The target is an oxidoreductase from Actinomycetes.

Target sequence: MGLFDALRRRKGKGAPKRGKPGTLRGVSPADLDHLDRWAATHRGVEAYVEPRTTVTDTTVVLVAHDGEWTRRRIGSLETAQKFGRKRSIPVYEVAKTGYPKRMRQYTERQRLLRKKAQRERDTKPD

Starting nanobody, numbered sequentially along the chain: QLQLVESGGGLVQPGGSLRLSCEASGFTSDYGRMAWYRQAPGKQRELVAFIYFLDDTEYADSVKGRFTISRDNAKNTVYLQMNSLRPEDTAIYYCAKIALSAKSGAIEYWGKGTPVTVSS

Predicted starting complex, target first:
Amino acid sequence: MGLFDALRRRKGKGAPKRGKPGTLRGVSPADLDHLDRWAATHRGVEAYVEPRTTVTDTTVVLVAHDGEWTRRRIGSLETAQKFGRKRSIPVYEVAKTGYPKRMRQYTERQRLLRKKAQRERDTKPD
Amino acid sequence: QLQLVESGGGLVQPGGSLRLSCEASGFTSDYGRMAWYRQAPGKQRELVAFIYFLDDTEYADSVKGRFTISRDNAKNTVYLQMNSLRPEDTAIYYCAKIALSAKSGAIEYWGKGTPVTVSS
């Protein structure tokens, strides 16, 4: 989803019919639904927008208080800002703020927990 | 100053596998969004696989299910595992760092490229 969907659209592949008339262009209802549910089920959520470039679409990363995160296409910074205002979620631009430290810390904790669990399975003292 | 150095290319028969590596040196701490591109003779360079900060991934349809991008942060290395290779995968493969800022364009740094030939 995301970057390659934009590239695929150039080829005119069948069934790229997308949002309903009157929905925000370039924004998938499924992506918005996911973001909405995720925000509703996590605490301390902040939004970080990754900018569109000539090869990447605008994406938003929602980051919870403990660093857990989810990423979806959002279409534009403006749409991300509307999403955040509607839910009282602060919205930041990654190009200005960087990523929050807790994301890397969360990911590192998960990596270490998997590694510890693998070692415990591999070592069975009598 | 960041440098990207690819390795692991070569000659392989159809159906075979290769693992490409891209080692970043001079990396400060922001190796954000990374990608593999390829360019076949006479064709435009095309995006093959993309890895976001914290390792979400995306793939071109032509390689989905066959190629896997991954990253080892301890080694500052991005990989492309290529399975079930086909002659149409023949190309020079480039590692790239994608800019965080829209003002700096799409690609901040390119690697030198590593050639892959899939032939009987």
């Amino acid at each position: 989803m995301g970057l390659f969907d934009a590239l695929r659209r150039r080829k005119g592949k069948g069934a790229p019919k997308r949002g309903k008339p009157g929905t925000l262009r370039g924004v998938s209802p499924a992506d918005l639904d996911h973001l909405d549910r995720w925000a509703a089920t996590h605490r301390g959520v902040e939004a970080y927008v990754e900018p569109r470039t000539t090869v990447t679409d605008t994406t938003v990363v929602l980051v919870a208080h403990d660093g857990e995160w989810t990423r979806r296409r959002i279409g534009s910074l403006e749409t991300a800002q509307k999403f955040g205002r509607k839910r009282s979620i602060p919205v930041y631009e990654v190009a200005k703020t960087g990523y929050p430290k807790r994301m890397r810390q969360y990911t590192e904790r998960q990596r270490l927990l998997r590694k510890k669990a693998q070692r415990e399975r591999d070592t069975k003292p009598d | 100053q960041l440098q990207l150095v690819e390795s692991g290319g070569g000659l392989v028969q159809p159906g075979g596998s290769l693992r490409l590596s891209c080692e970043a040196s001079g990396f400060t701490s922001d190796y954000g969004r990374m990608a593999w591109y390829r360019q076949a003779p006479g064709k435009q360079r095309e995006l093959v696989a993309f890895i976001y900060f914290l390792d979400d991934t995306e793939y071109a349809d032509s390689v989905k299910g066959r190629f896997t991008i991954s990253r080892d942060n301890a080694k500052n290395t991005v990989y492309l595992q290529m399975n079930s290779l086909r002659p149409e995968d023949t190309a020079i493969y480039y590692c790239a760092k994608i800019a965080l800022s829209a003002k700096s364009g799409a690609i901040e740094y390119w690697g030198k490229g590593t050639p892959v030939t899939v032939s009987s």

All the structures and binding outcomes that follow are computed, and none has been measured.

The first trial puts glutamate in place of Tyr52 in the binder's CDR2, and predicted affinity falls sharply. The tyrosine lies against target Arg71, whereas the mutant cannot be placed on the target with confidence. An acid might seem a natural partner for arginine, but opposite charge apparently cannot replace the particular fit of tyrosine.

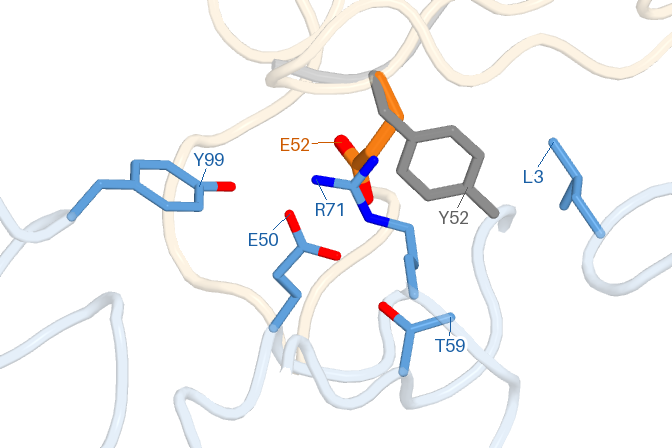
Glutamate (orange) in place of Tyr52 (gray), laid onto the earlier pose, with target Leu3, Glu50, Thr59, Arg71 and Tyr99 in blue. Only one of the repeated predictions is pictured each time, with dashes for its possible hydrogen bonds; some don't hold up in repeat predictions, and the text doesn't count them.

With leucine in place of Phe53, the neighboring CDR2 residue, the binder ranks worse than the starting design. Phe53 rests against target Tyr99, Met103 and Arg104 and forms a backbone hydrogen bond with Arg71. The mutant has no reliable pose to inspect, but the result suggests that hydrophobicity alone does not satisfy this site.

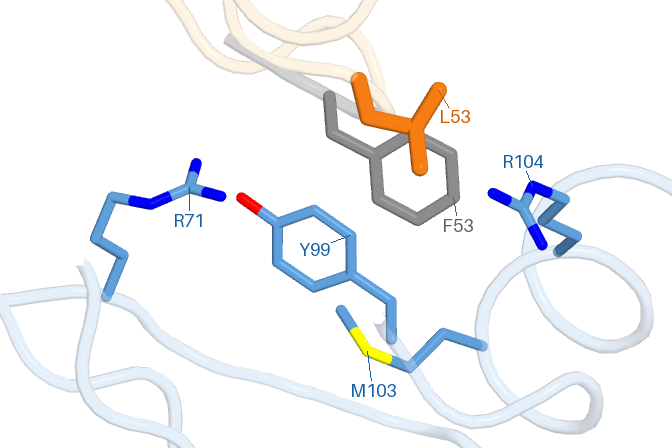
Leucine in place of Phe53, with target Arg71, Tyr99, Met103 and Arg104.

Leucine in place of Phe50, also in CDR2, gives a binder predicted to bind more weakly. The phenyl ring contacts target Leu3 and Thr56, and without it the binding geometry is uncertain. A smaller, branched side chain may cover that surface less well.

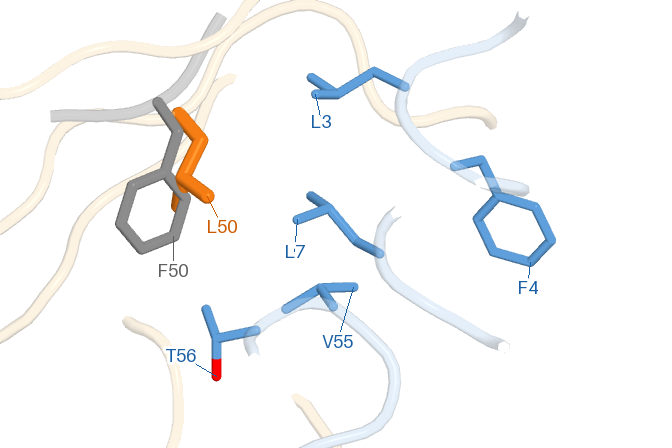
Leucine in place of Phe50, near target Leu3, Phe4, Leu7, Val55 and Thr56.

In CDR3, leucine in place of Ala106 leaves predicted affinity about the same. Alanine touches target Thr54, while leucine meets Thr53 in a shifted pose. Binder Arg33 loses its hydrogen bond to the backbone of target Pro51, and binder Phe53 its backbone bond to Arg71. The new packing may merely offset these losses, and the mutation is not kept.

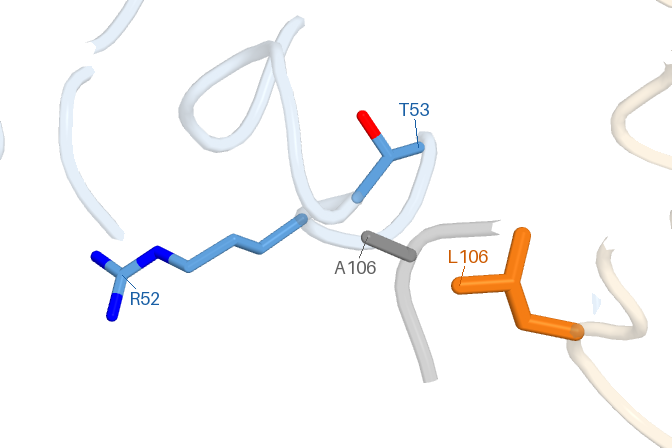
Leucine in place of Ala106 beside target Arg52 and Thr53, with the old binder laid onto the new pose.

Glutamine in place of Tyr52 is far inferior by the score. The CDR2 ring that lay against target Arg71 is gone, and no dependable pose emerges. Because glutamine is neutral, the earlier loss with glutamate is unlikely to stem from negative charge alone.

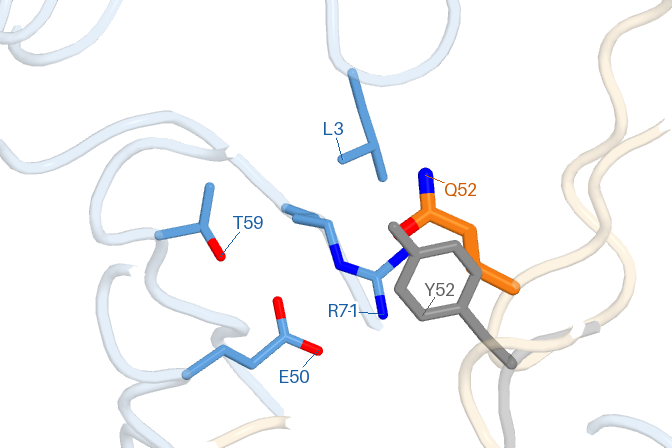
Glutamine in place of Tyr52, with target Leu3, Glu50, Thr59 and Arg71.

The next trial, histidine in place of Tyr59 in CDR2, ranks about level with the starting design. Either ring only grazes target Phe4, so there is probably little to gain or lose by the exchange. The starting design remains the current lead.

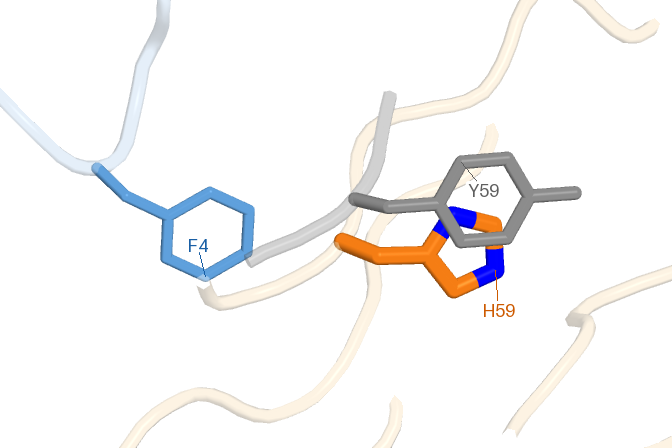
Histidine in place of Tyr59, with target Phe4.

With tyrosine in place of Phe53, predicted affinity is much higher, and this variant becomes the current lead. Tyrosine retains the backbone hydrogen bond to target Arg71 and the packing against Tyr99 and Met103, though not against Arg104. Its hydroxyl may suit a site bordered by arginines, but no new contact accounts for so large a gain.

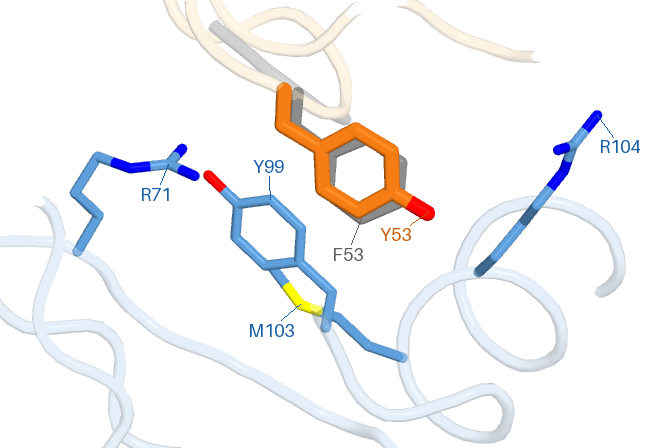
Tyrosine in place of Phe53, with target Arg71, Tyr99, Met103 and Arg104.

Alanine in place of Tyr52 ranks far worse than the current lead. A methyl group is left where the ring met target Arg71, and the complex can no longer be modelled confidently. Since a small side chain fares as poorly as the longer polar ones, the likely cause is the loss of tyrosine itself.

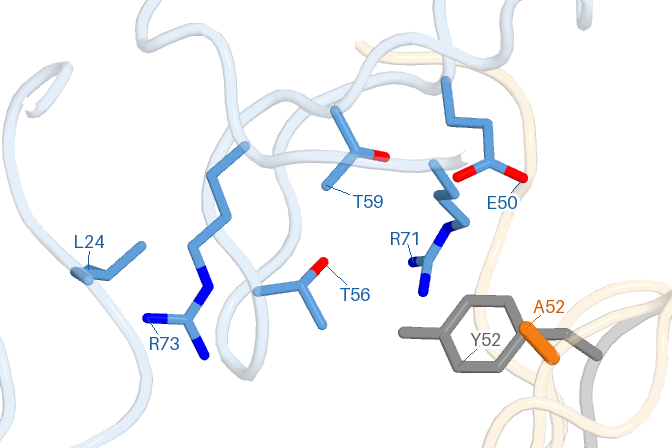
Alanine in place of Tyr52, with target Leu24, Glu50, Thr56, Thr59, Arg71 and Arg73.

Tryptophan in place of Ser101, in CDR3, makes no appreciable difference to predicted affinity. Despite its bulk, tryptophan only brushes target Ala95, as serine does. Elsewhere, binder Glu108 gains a hydrogen bond to target Thr54, while binder Arg33 and Tyr53 lose theirs to Pro51 and Arg71, respectively. These changes may roughly cancel, and serine stays.

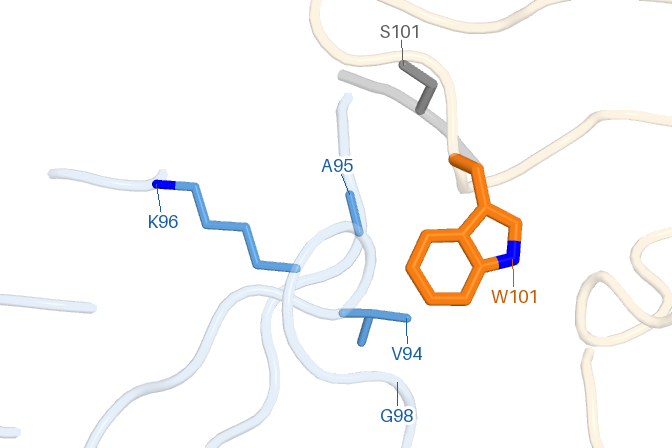
Tryptophan in place of Ser101 near target Val94, Ala95, Lys96 and Gly98, with the old binder laid onto the new pose.

One residue earlier, threonine in place of Leu100 lowers predicted affinity. Leucine sits against target Val94, whereas the shorter, more polar threonine makes only glancing contact with Ala95. This CDR3 position seems to need enough nonpolar bulk to reach the helix carrying those residues.

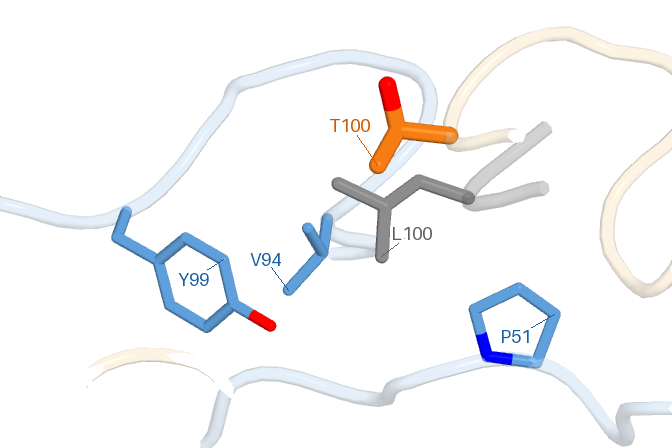
Threonine in place of Leu100, with target Pro51, Val94 and Tyr99.

Asparagine in place of Tyr53 ranks about the same as the current lead. It hydrogen-bonds to target Arg71 and still contacts Tyr99, but gives up Met103. The pose shifts, bringing binder Leu47 against target Thr23 and Val55, and binder Ile98 against Val55. Meanwhile, binder Arg33 loses its bond to target Pro51, and binder Leu54 its contact with Arg104. A polar group, helped by repacking, can apparently stand in for the ring. Tyr53 is retained.

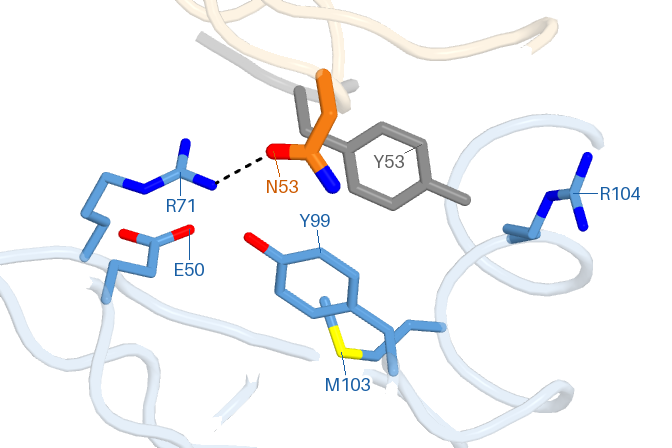
Asparagine in place of Tyr53, with target Glu50, Arg71, Tyr99, Met103 and Arg104.

The binder with phenylalanine in place of Tyr52 is predicted to bind much more weakly. It keeps a ring that could lie against target Arg71, yet yields no trustworthy pose. Only the hydroxyl has been removed, which implicates that group, although tyrosine's packing contact does not explain why it should matter.

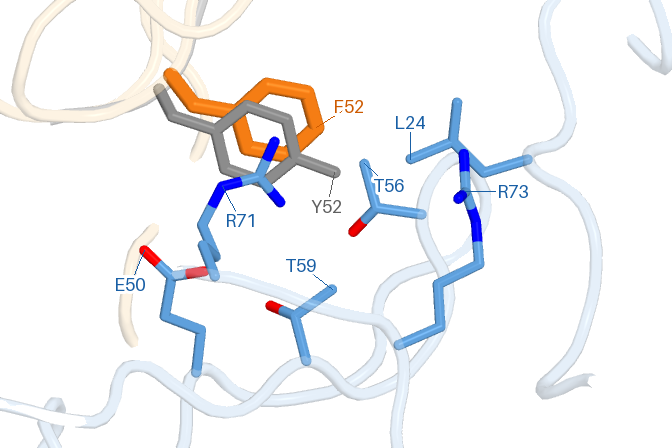
Phenylalanine in place of Tyr52, with target Leu24, Glu50, Thr56, Thr59, Arg71 and Arg73.

Phenylalanine in place of Leu100 is superior by the score and joins Tyr53 in the current lead. Where leucine engages target Val94, the ring also reaches Glu50, Pro51, Ala95 and Tyr99. Farther along CDR3, Glu108 now rests against target Thr54 and hydrogen-bonds to its side chain and backbone. The progression from threonine through leucine to phenylalanine suggests that this site rewards a broad nonpolar surface.

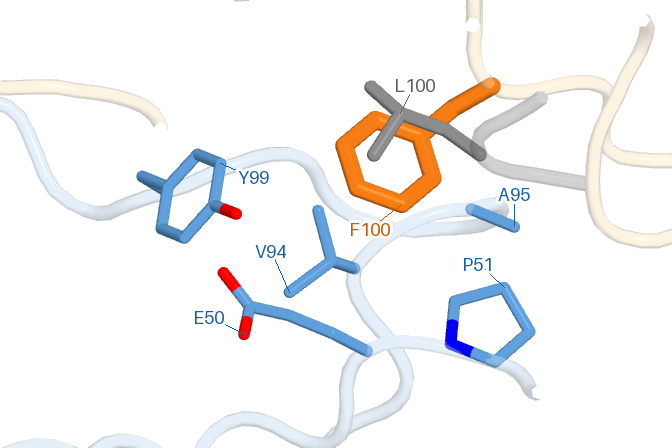
Phenylalanine in place of Leu100 among target Glu50, Pro51, Val94, Ala95 and Tyr99, with the old binder laid onto the new pose.

With leucine in place of Ser101, predicted affinity falls. Both residues scarcely reach target Ala95. Binder Arg33 gains a salt bridge to target Glu50 and a hydrogen bond to Thr59, and binder Tyr37 gains a hydrogen bond to Thr54. These contacts do not explain the decline, a reminder that added bonds in a model need not improve a design.

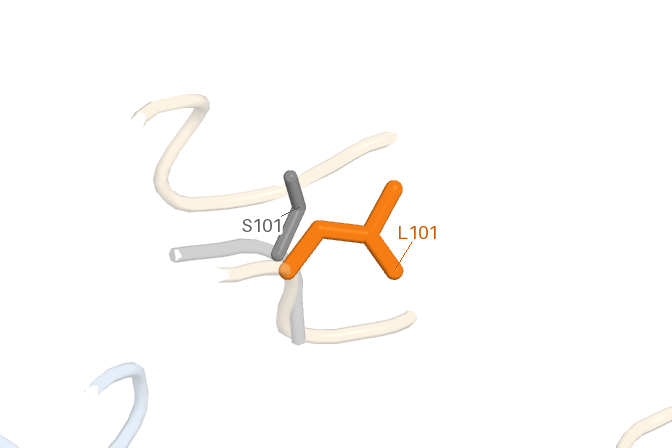
Leucine in place of Ser101, with no target residue near enough to draw.

In CDR1, aspartate in place of Arg33 ranks far worse. In the current lead, arginine only skims target Glu50, Pro51, Thr53 and Thr56, and the mutant has no well-defined pose. A plausible reading is that aspartate brings a repelling charge near Glu50 while being too short to fill the space.

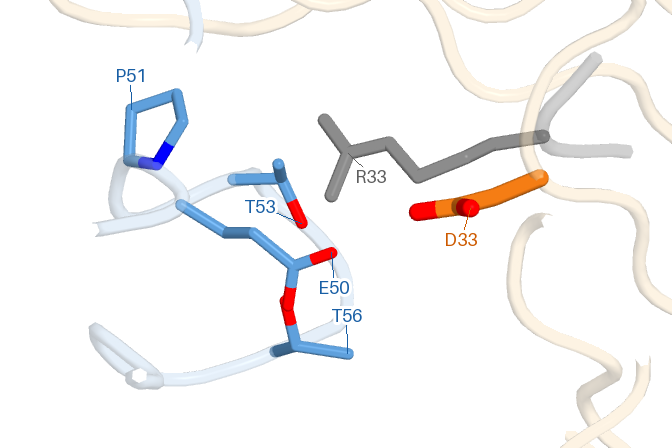
Aspartate in place of Arg33, with target Glu50, Pro51, Thr53 and Thr56.

Glutamine in place of Ser101 leaves the ranking essentially unchanged. Contact with target Ala95 remains marginal, while binder Arg33 gains a hydrogen bond to target Thr56 and binder Asp56 loses its packing against Arg71. The position appears to offer little direct grip, and serine is again kept.

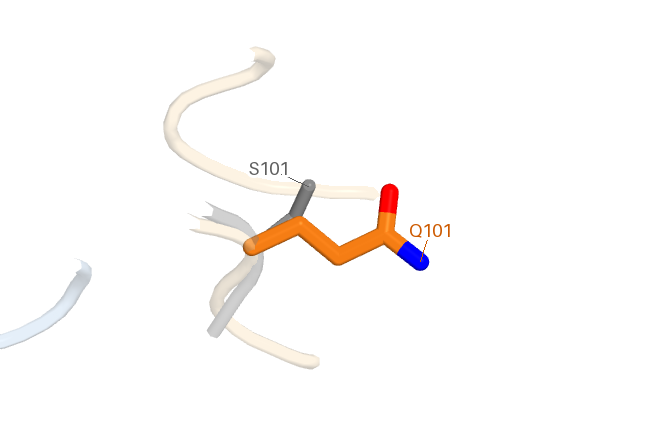
Glutamine in place of Ser101, with no target residue close enough to show.

With tyrosine in place of Arg33, the binder is predicted to bind more tightly, and the mutation enters the current lead. Arginine's light contacts give way to hydrogen bonds with target Glu50 and Thr59 and packing against Glu50, Thr53, Val55 and Thr56. Tyrosine probably suits this patch because its ring can meet methyl groups while its hydroxyl finds polar partners. The pose also shifts: target Arg104 gains a salt bridge with binder Asp30 and a hydrogen bond with binder Tyr53. Binder Asp56 loses its packing against target Arg71, and binder Glu108 its bond to the Thr54 backbone.

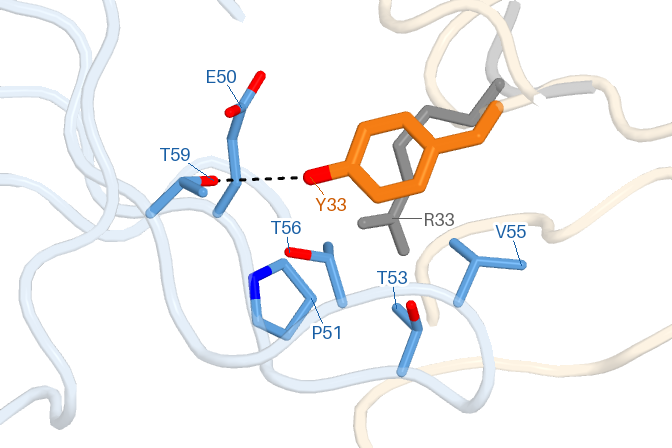
Tyrosine in place of Arg33 among target Glu50, Pro51, Thr53, Val55, Thr56 and Thr59, with the old binder laid onto the new pose.

Glycine in place of Ala35, also in CDR1, is inferior by the score. Alanine lightly touches target Val55, while glycine makes no lasting contact. In the shifted pose, binder Glu46 meets target Gly22, and binder Leu47 and Ala102 form backbone hydrogen bonds with Gly22 and Ala95, respectively. However, binder Tyr33 loses its bond to target Glu50 and its packing against Thr53 and Val55. Alanine may help hold Tyr33 in position, and it stays.

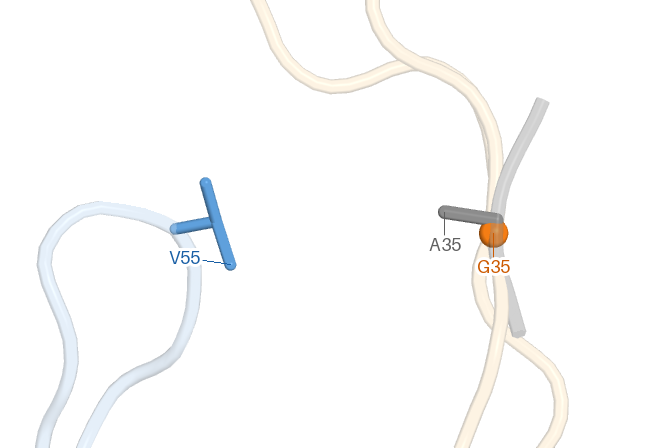
Glycine in place of Ala35, with target Val55.

The best design overall carries tyrosine in place of Arg33, tyrosine in place of Phe53 and phenylalanine in place of Leu100. It ranks far better than the starting nanobody, and its interface is predicted with confidence.

Final sequence: QLQLVESGGGLVQPGGSLRLSCEASGFTSDYGYMAWYRQAPGKQRELVAFIYYLDDTEYADSVKGRFTISRDNAKNTVYLQMNSLRPEDTAIYYCAKIAFSAKSGAIEYWGKGTPVTVSS

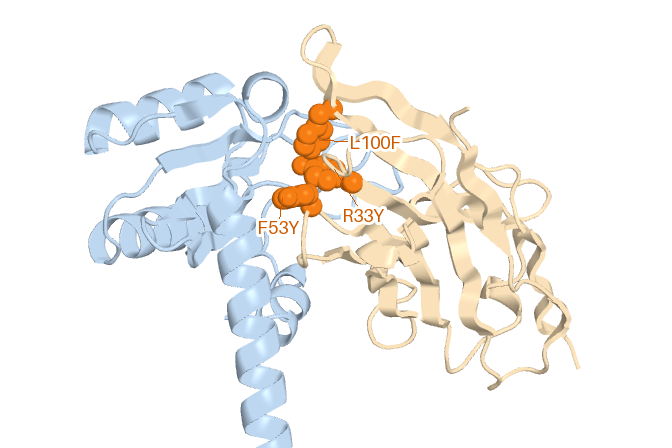
The final complex, with the target pale blue, the binder pale orange and the mutated side chains as orange spheres.

Against this target, the predictions favor an interface carried by aromatic residues from all three CDRs. Binder position 33 favors tyrosine, which packs along the target loop from Thr53 to Thr56 and bonds to Glu50 and Thr59. Position 52, against target Arg71, tolerates none of the alternatives to tyrosine that were tried. Position 53 favors a side chain capable of hydrogen bonding near target Arg71 and Tyr99, with tyrosine and asparagine ranking alike. Position 100 favors a large hydrophobic ring among target Pro51, Val94 and Tyr99. Around this core, binder Asp30, Asp56 and Glu58 form modelled salt bridges with target Arg104, Arg71 and Arg73, respectively, though no trial tests their contribution.

The predictions argue against replacing binder Tyr52, even with phenylalanine, and against aspartate at 33, glycine at 35, threonine at 100 and leucine at 50, 53 or 101. Extra bulk at 101 or 106 brings no predicted benefit, so large side chains are best placed where they can meet a broad, chemically matched patch of the target.